Interviewer: A phenylalanine on one of the target's strands stands among the charged and small side chains of this site. The target is an SHSP domain-containing protein from Methanosarcinaceae, and the binder is a nanobody.

Target sequence: MVKMSPDIFSCSDDEGNLDIEIDMFGVKKENIELKMVEEGFFVRAKREETGVEYVGTYAFCCAVVPEKAVAKYVDGKLYVKVPYRESTETVDVKIQ

Starting nanobody: EVQLVESGGGLVQAGGSLRLSCVASGIRSGLPFMAWYRQPPGNERDWVATIMTDLEIYADSVKGRFTVSRDNAKNTLYLQMNSLEPEDTATYYCWDSLRQIWGQGTLVTVSS

Here is the predicted structure of the unmutated complex.
Amino acid sequence: MVKMSPDIFSCSDDEGNLDIEIDMFGVKKENIELKMVEEGFFVRAKREETGVEYVGTYAFCCAVVPEKAVAKYVDGKLYVKVPYRESTETVDVKIQ
Amino acid sequence: EVQLVESGGGLVQAGGSLRLSCVASGIRSGLPFMAWYRQPPGNERDWVATIMTDLEIYADSVKGRFTVSRDNAKNTLYLQMNSLEPEDTATYYCWDSLRQIWGQGTLVTVSS
């Protein structure tokens, strides 16, 4: 069995989303496990016919809304888009 | 600056138990995204367990035998290892995913 850390690239877009690309070449879409919390994600994918397994953990710098995440697996890459969690309250800061 | 220091490794007979600790210094915010890895002699570093806030995830080879936990008040990550097998022999490293840093490692040797 060969375990590999996938290459991960991320950036923010203009609409308040975090865009993530995860290189997971050679796996079947149905064998991908992606678990996300507000502060990061865990990803694992195992080929049934070989011993190759991708495993990675990634922490976000800012909280996201996992319930709104969408993910697509295309041409060996897992694409994930998730909105950042916005503050629900604005506070006027007193100047002393 | 942030540093991770593992401890608790040693020599143990198969079937035995050990508890590893990973103490983080130089942080104020706790250890929300941590993992344990291990490197068997002559092999690459291999994932063991992840803790993400309250979610615990385990490699298949250790599931049911190992338990990851943390005490944020002490900035310490733990790995409880039960029913140890010779195949668990490795240097164990803690990993802080938020800060992208490794500890120095602690050696666990499981004799048959």

With each chain numbered sequentially, not by an antibody scheme, how do they meet?

Designer: That phenylalanine, F42, touches the binder's framework W47 and CDR2 residues M52 and I57. Binder F33 lies across target V37, E39, G40 and A59, while binder D46 and D60 form salt bridges with target K3 and R44. All the structures and shifts in binding discussed here come from computation, and no measurement confirms them.

Interviewer: What happens with I57L and A59S in CDR2?

Designer: Predicted affinity is about the same, so the start remains the working design. Leucine keeps the contact with target F42 and adds K35, while binder residue 59 only grazes target K3 either way. Binder S97 gains a hydrogen bond to the backbone of target T57, without evident benefit.

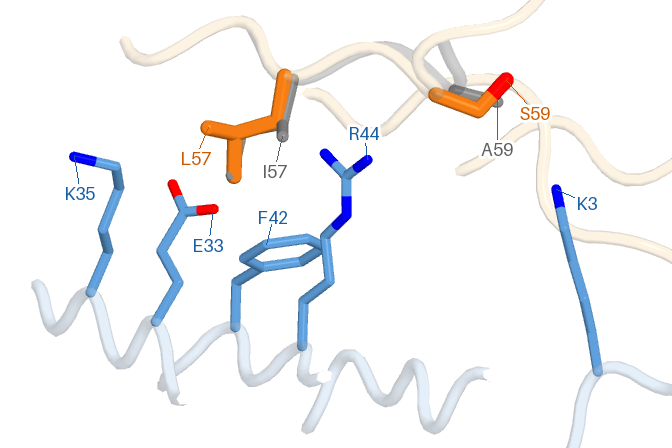
I57L and A59S near target K3, K35 and F42, with old side chains gray, new ones orange and target residues blue. Only one of the repeated predictions is pictured each time, with dashes for its possible hydrogen bonds; the text follows the consensus of the predictions, so the two can differ.

Interviewer: And T50L with T53V, also in CDR2?

Designer: The design scores level with the start and is set aside. Leucine gives up threonine's hydrogen bond to target T57 but rests against both T57 and F42, and valine settles onto target V37. Added nonpolar contact may offset the lost bond.

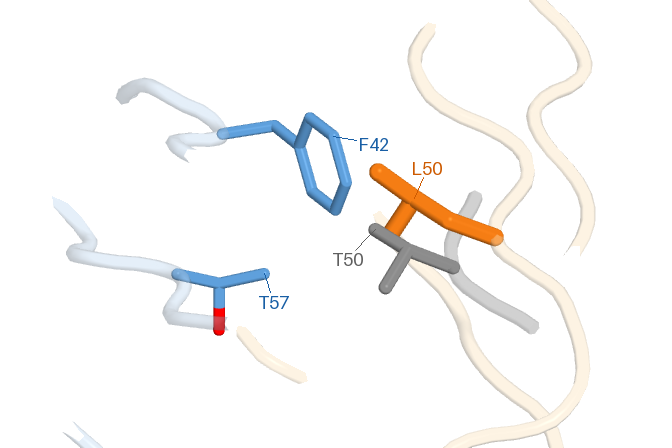
T50L beside target F42 and T57.

Interviewer: What about F33W in CDR1 with S97L in CDR3?

Designer: The pair is predicted to weaken binding and is dropped. Binder F33 already fits against the target, whereas S97 only skims target T57 and A59. Both side chains grow, so crowding is possible, but the new complex is too uncertain to show it.

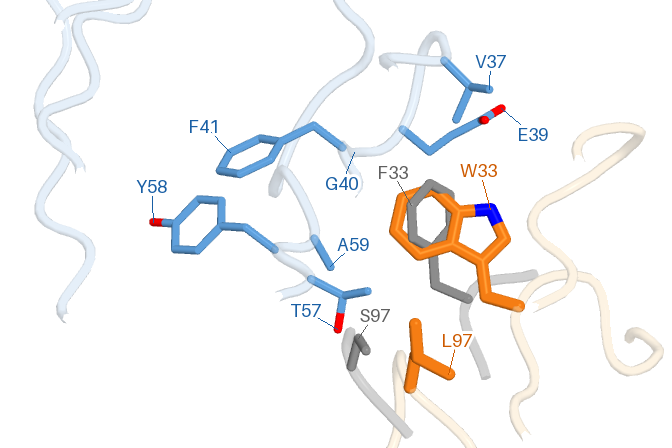
F33W and S97L among target V37, E39, T57 and A59.

Interviewer: Suppose S97L comes with T50I instead?

Designer: Predicted affinity holds steady, and the start stays. Isoleucine trades the hydrogen bond and packing at target T57 for contact with F42. Leucine now meets T57, and binder F33 loses target A59. Since S97L is tolerated here, tryptophan looks the likelier cause of the previous decline.

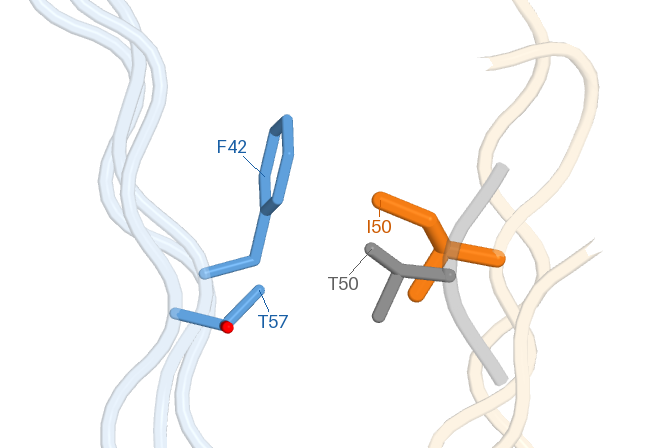
T50I next to target F42 and T57.

Interviewer: How does I57Q fare with L98A in CDR3?

Designer: It scores about even, and neither edit is kept. Glutamine lies against target K35 and F42, so this position can apparently accept a polar tip. Alanine loses most of leucine's contact with target A59, at no clear net cost.

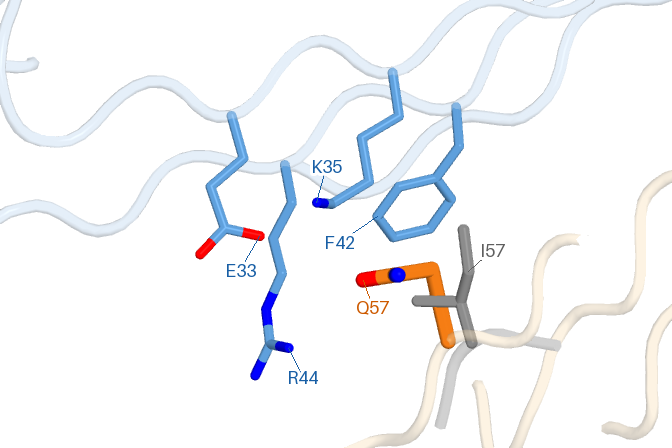
I57Q with target E33, K35, F42 and R44.

Interviewer: What do T53S and S97A do?

Designer: Predicted affinity rises, and both enter the working design. Serine 53, like threonine, only brushes target V37 and E39. Alanine 97 sits against target T57, which serine hardly reached, and binder M52 picks up target K35. Removing the hydroxyl at 97 may allow a closer fit, though neither edit is tested alone.

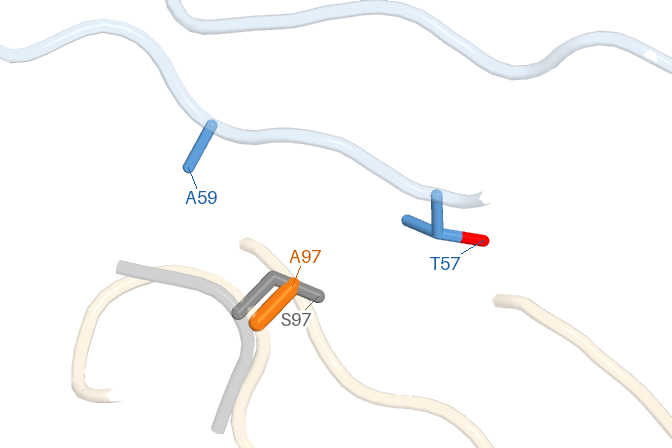
S97A beside target T57 and A59.

Interviewer: From there, what about I57Y with W95A in CDR3?

Designer: This scores far below the working design and is discarded. Before the edits, binder I57 touches target K35 and F42, and W95 covers target T57. Afterward the nanobody cannot be placed reliably. Removing a broad indole ring could leave a gap, but the tyrosine may also contribute.

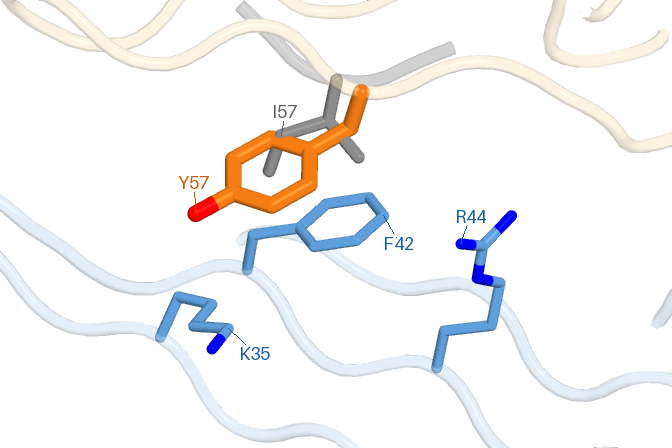
I57Y near target K35, F42 and R44.

Interviewer: And T50F with M52F?

Designer: Predicted affinity falls sharply, so neither carries forward. Binder T50 touches target F42 and hydrogen-bonds to T57, while M52 reaches target K35, F41 and F42. No dependable arrangement emerges for the variant. Two rigid rings may be too bulky so close to F42.

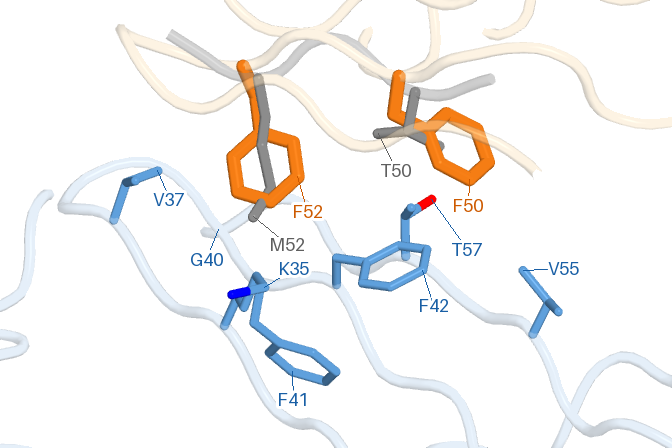
T50F and M52F among target K35, F41, F42 and T57.

Interviewer: What if T50F is paired with F33N?

Designer: That is predicted to weaken binding too, and is dropped. It removes the binder's ring over target V37 and A59 along with the hydroxyl that bonds to target T57. The new contacts are uncertain. T50F is common to both declines, which makes it suspect without isolating it.

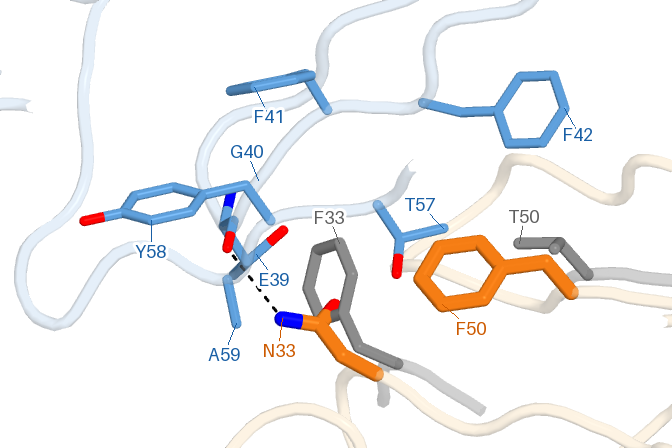
F33N and T50F near target E39, F42, T57 and A59.

Interviewer: How about F33Y and M52L?

Designer: They are predicted to strengthen binding greatly, and both join the working design. Tyrosine loses target V37 and G40, keeps A59 and offers its hydroxyl to E39 in a hydrogen bond. Leucine keeps target F41 and F42 and exchanges K35 for V37, a natural nonpolar partner.

Nearby, binder W95 gains a hydrogen bond to the backbone of target T57, and binder A97 and L98 reach target Y58 and F60. The binder's own Y58 loses a backbone hydrogen bond to target R44. The gain may reflect this broader resettling.

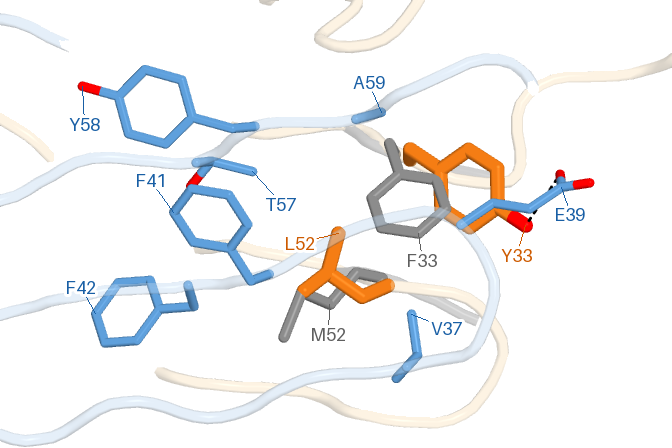
F33Y and M52L with target V37, E39, F41, F42 and A59.

Interviewer: What comes of T50Q with I57R?

Designer: Predicted affinity falls a long way, and the working design stands. Both original residues touch target F42, and binder I57 also meets target K35. Arginine could be repelled by that lysine, and glutamine may be too long to replace threonine's hydrogen bond, but there is no trustworthy structure to check either idea.

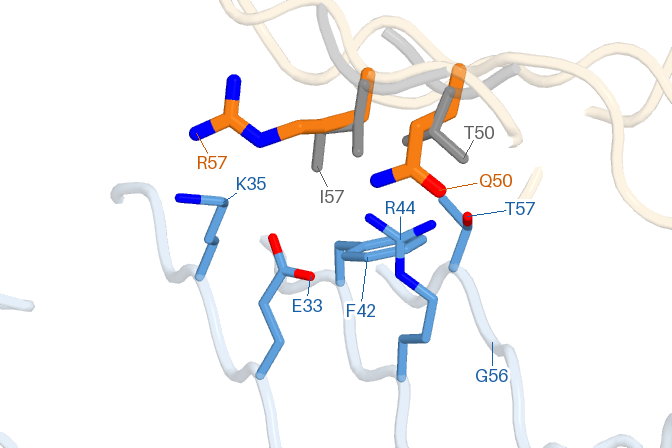
T50Q and I57R laid onto the earlier design's pose, near target K35, F42 and T57.

Interviewer: And Y33V with I57F?

Designer: The pair scores far above the working design and replaces it. Valine still touches target E39 and A59, without the hydrogen bond. Phenylalanine keeps target K35 and F42, perhaps presenting a broader face to the lysine's carbon chain and the aromatic ring.

Binder P32, W47 and L52 gain target E39, K3 and G40, respectively, while binder D46, L52 and L55 lose packing against target K3, F42 and K35. Neither edit can take sole credit.

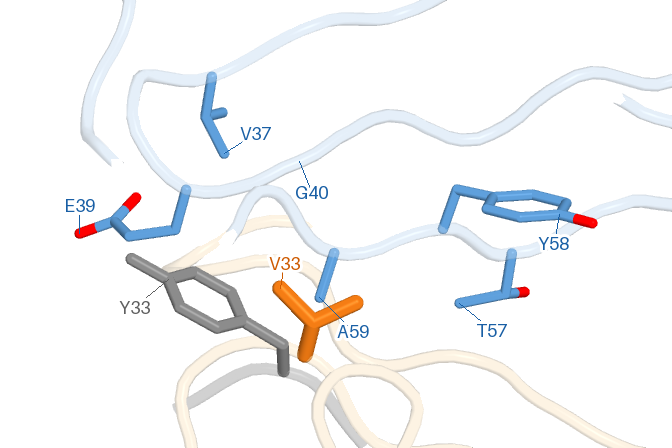
Y33V beside target V37, E39 and A59.

Interviewer: What about V33Y together with A97V?

Designer: Predicted affinity falls steeply, so V33 and A97 stay. Tyrosine regains the hydrogen bond to target E39 but loses A59, which valine 97 adds to its contacts with target T57 and Y58. Binder P32 comes off target E39, and W95 stops packing against T57. The larger side chains may prop their neighbours away from the surface.

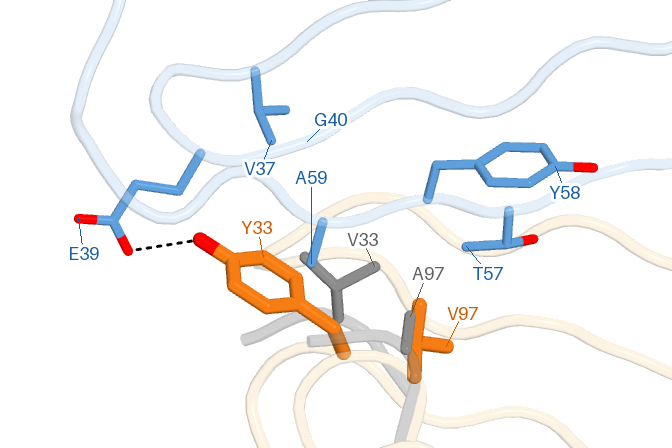
V33Y and A97V among target E39, T57, Y58 and A59.

Interviewer: How do S29R in CDR1 and S53G compare?

Designer: They leave predicted binding essentially unchanged and are not adopted. Serine 29 has no stable partner, and arginine only skims target C61. Glycine loosens serine 53's contact with target V37, suggesting that contact matters little.

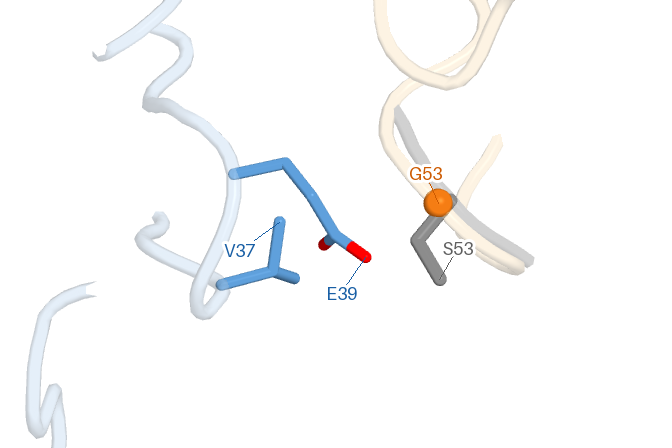
S53G near target V37 and E39.

Interviewer: And R28T in CDR1 with L98R?

Designer: The design scores on a par with the working design, which stays. Binder position 28 makes no lasting contact in either form. Arginine 98 replaces leucine's packing against target A59 with a light touch on A59 and F60, so this position seems permissive.

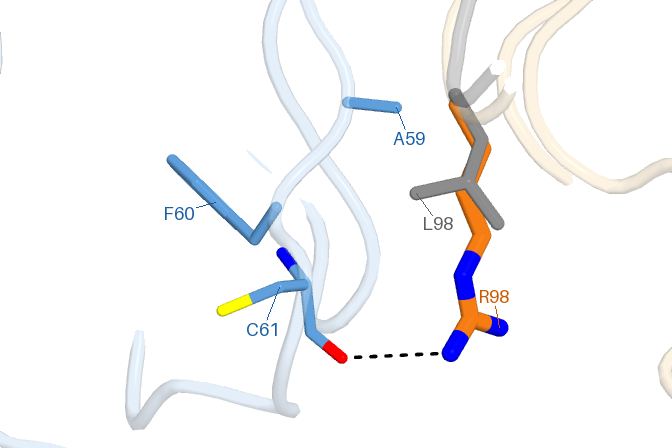
L98R beside target A59, F60 and C61.

Interviewer: What follows from P32L in CDR1 and Q100R in CDR3?

Designer: Predicted affinity hardly moves, and neither is retained. Leucine rests on target E39 as proline does. Glutamine 100 has no regular partner, and arginine merely brushes target Y58, so little is added.

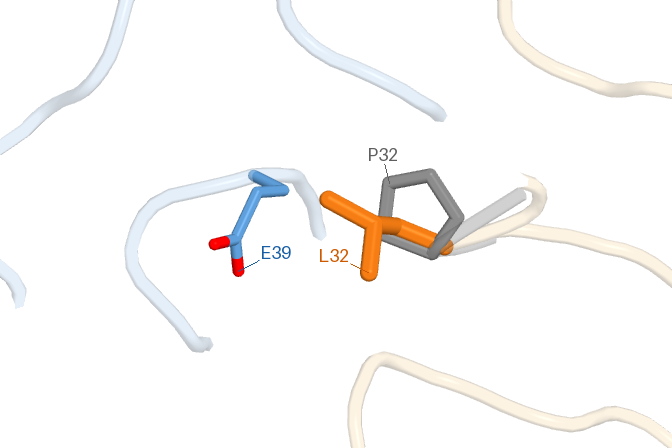
P32L next to target E39.

Interviewer: What about L55M and F57W in CDR2?

Designer: They score below the working design and are left out. Methionine, like leucine, scarcely reaches target V37. Tryptophan keeps target K35 and F42 and adds a hydrogen bond to target E33, while binder S53 gains one to target E39. These contacts do not explain the decline.

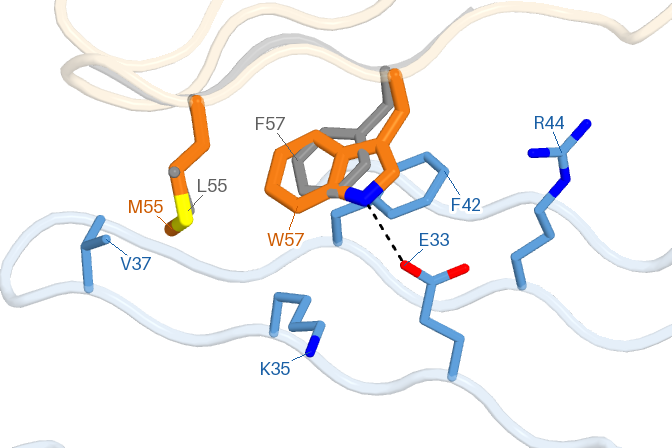
L55M and F57W with target E33, K35, V37 and F42.

Interviewer: Which design comes out best overall?

Designer: The one carrying F33V, M52L, T53S, I57F and S97A relative to the start. Its predicted affinity is far higher, and its interface is modelled with confidence.

Its sequence: EVQLVESGGGLVQAGGSLRLSCVASGIRSGLPVMAWYRQPPGNERDWVATILSDLEFYADSVKGRFTVSRDNAKNTLYLQMNSLEPEDTATYYCWDALRQIWGQGTLVTVSS

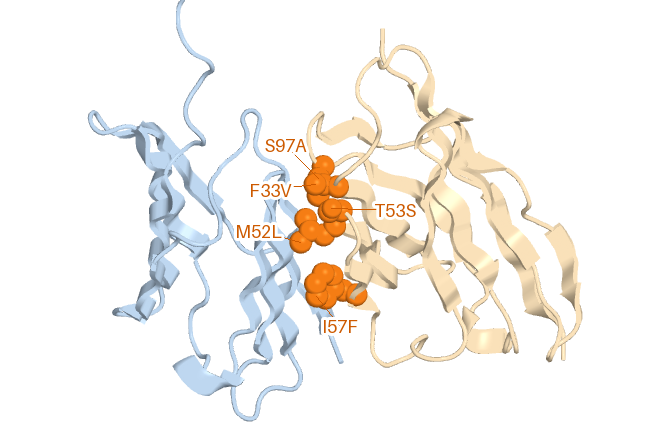
The whole final complex, with the target pale blue, the binder pale orange and side chains that differ from the start as orange spheres.

Interviewer: So what does this target want from a binder?

Designer: The predictions favor close, largely nonpolar packing across its strands. Binder W47, T50 and F57 surround target F42, with F57 also against K35, and L52 covers target V37, G40 and F41. Binder T50, W95 and A97 gather on target T57, while P32 and V33 meet target E39. Framework D46 and D60 supply salt bridges to target K3 and K46.

On the binder, the favored combination is valine at 33, leucine at 52, phenylalanine at 57, tryptophan at 95 and alanine at 97. Position 50 accepts threonine or a medium aliphatic side chain, and 53 and 98 seem tolerant. Because the edits come in pairs, these preferences are inferences.

The predictions argue against combinations that put phenylalanine or glutamine at 50, place arginine or tryptophan at 57, strip the ring from 95, or enlarge 33 and 97 together. Extra hydrogen bonds are an unreliable guide here, and the predictions appear to favor side chains sized to let their neighbours stay in contact.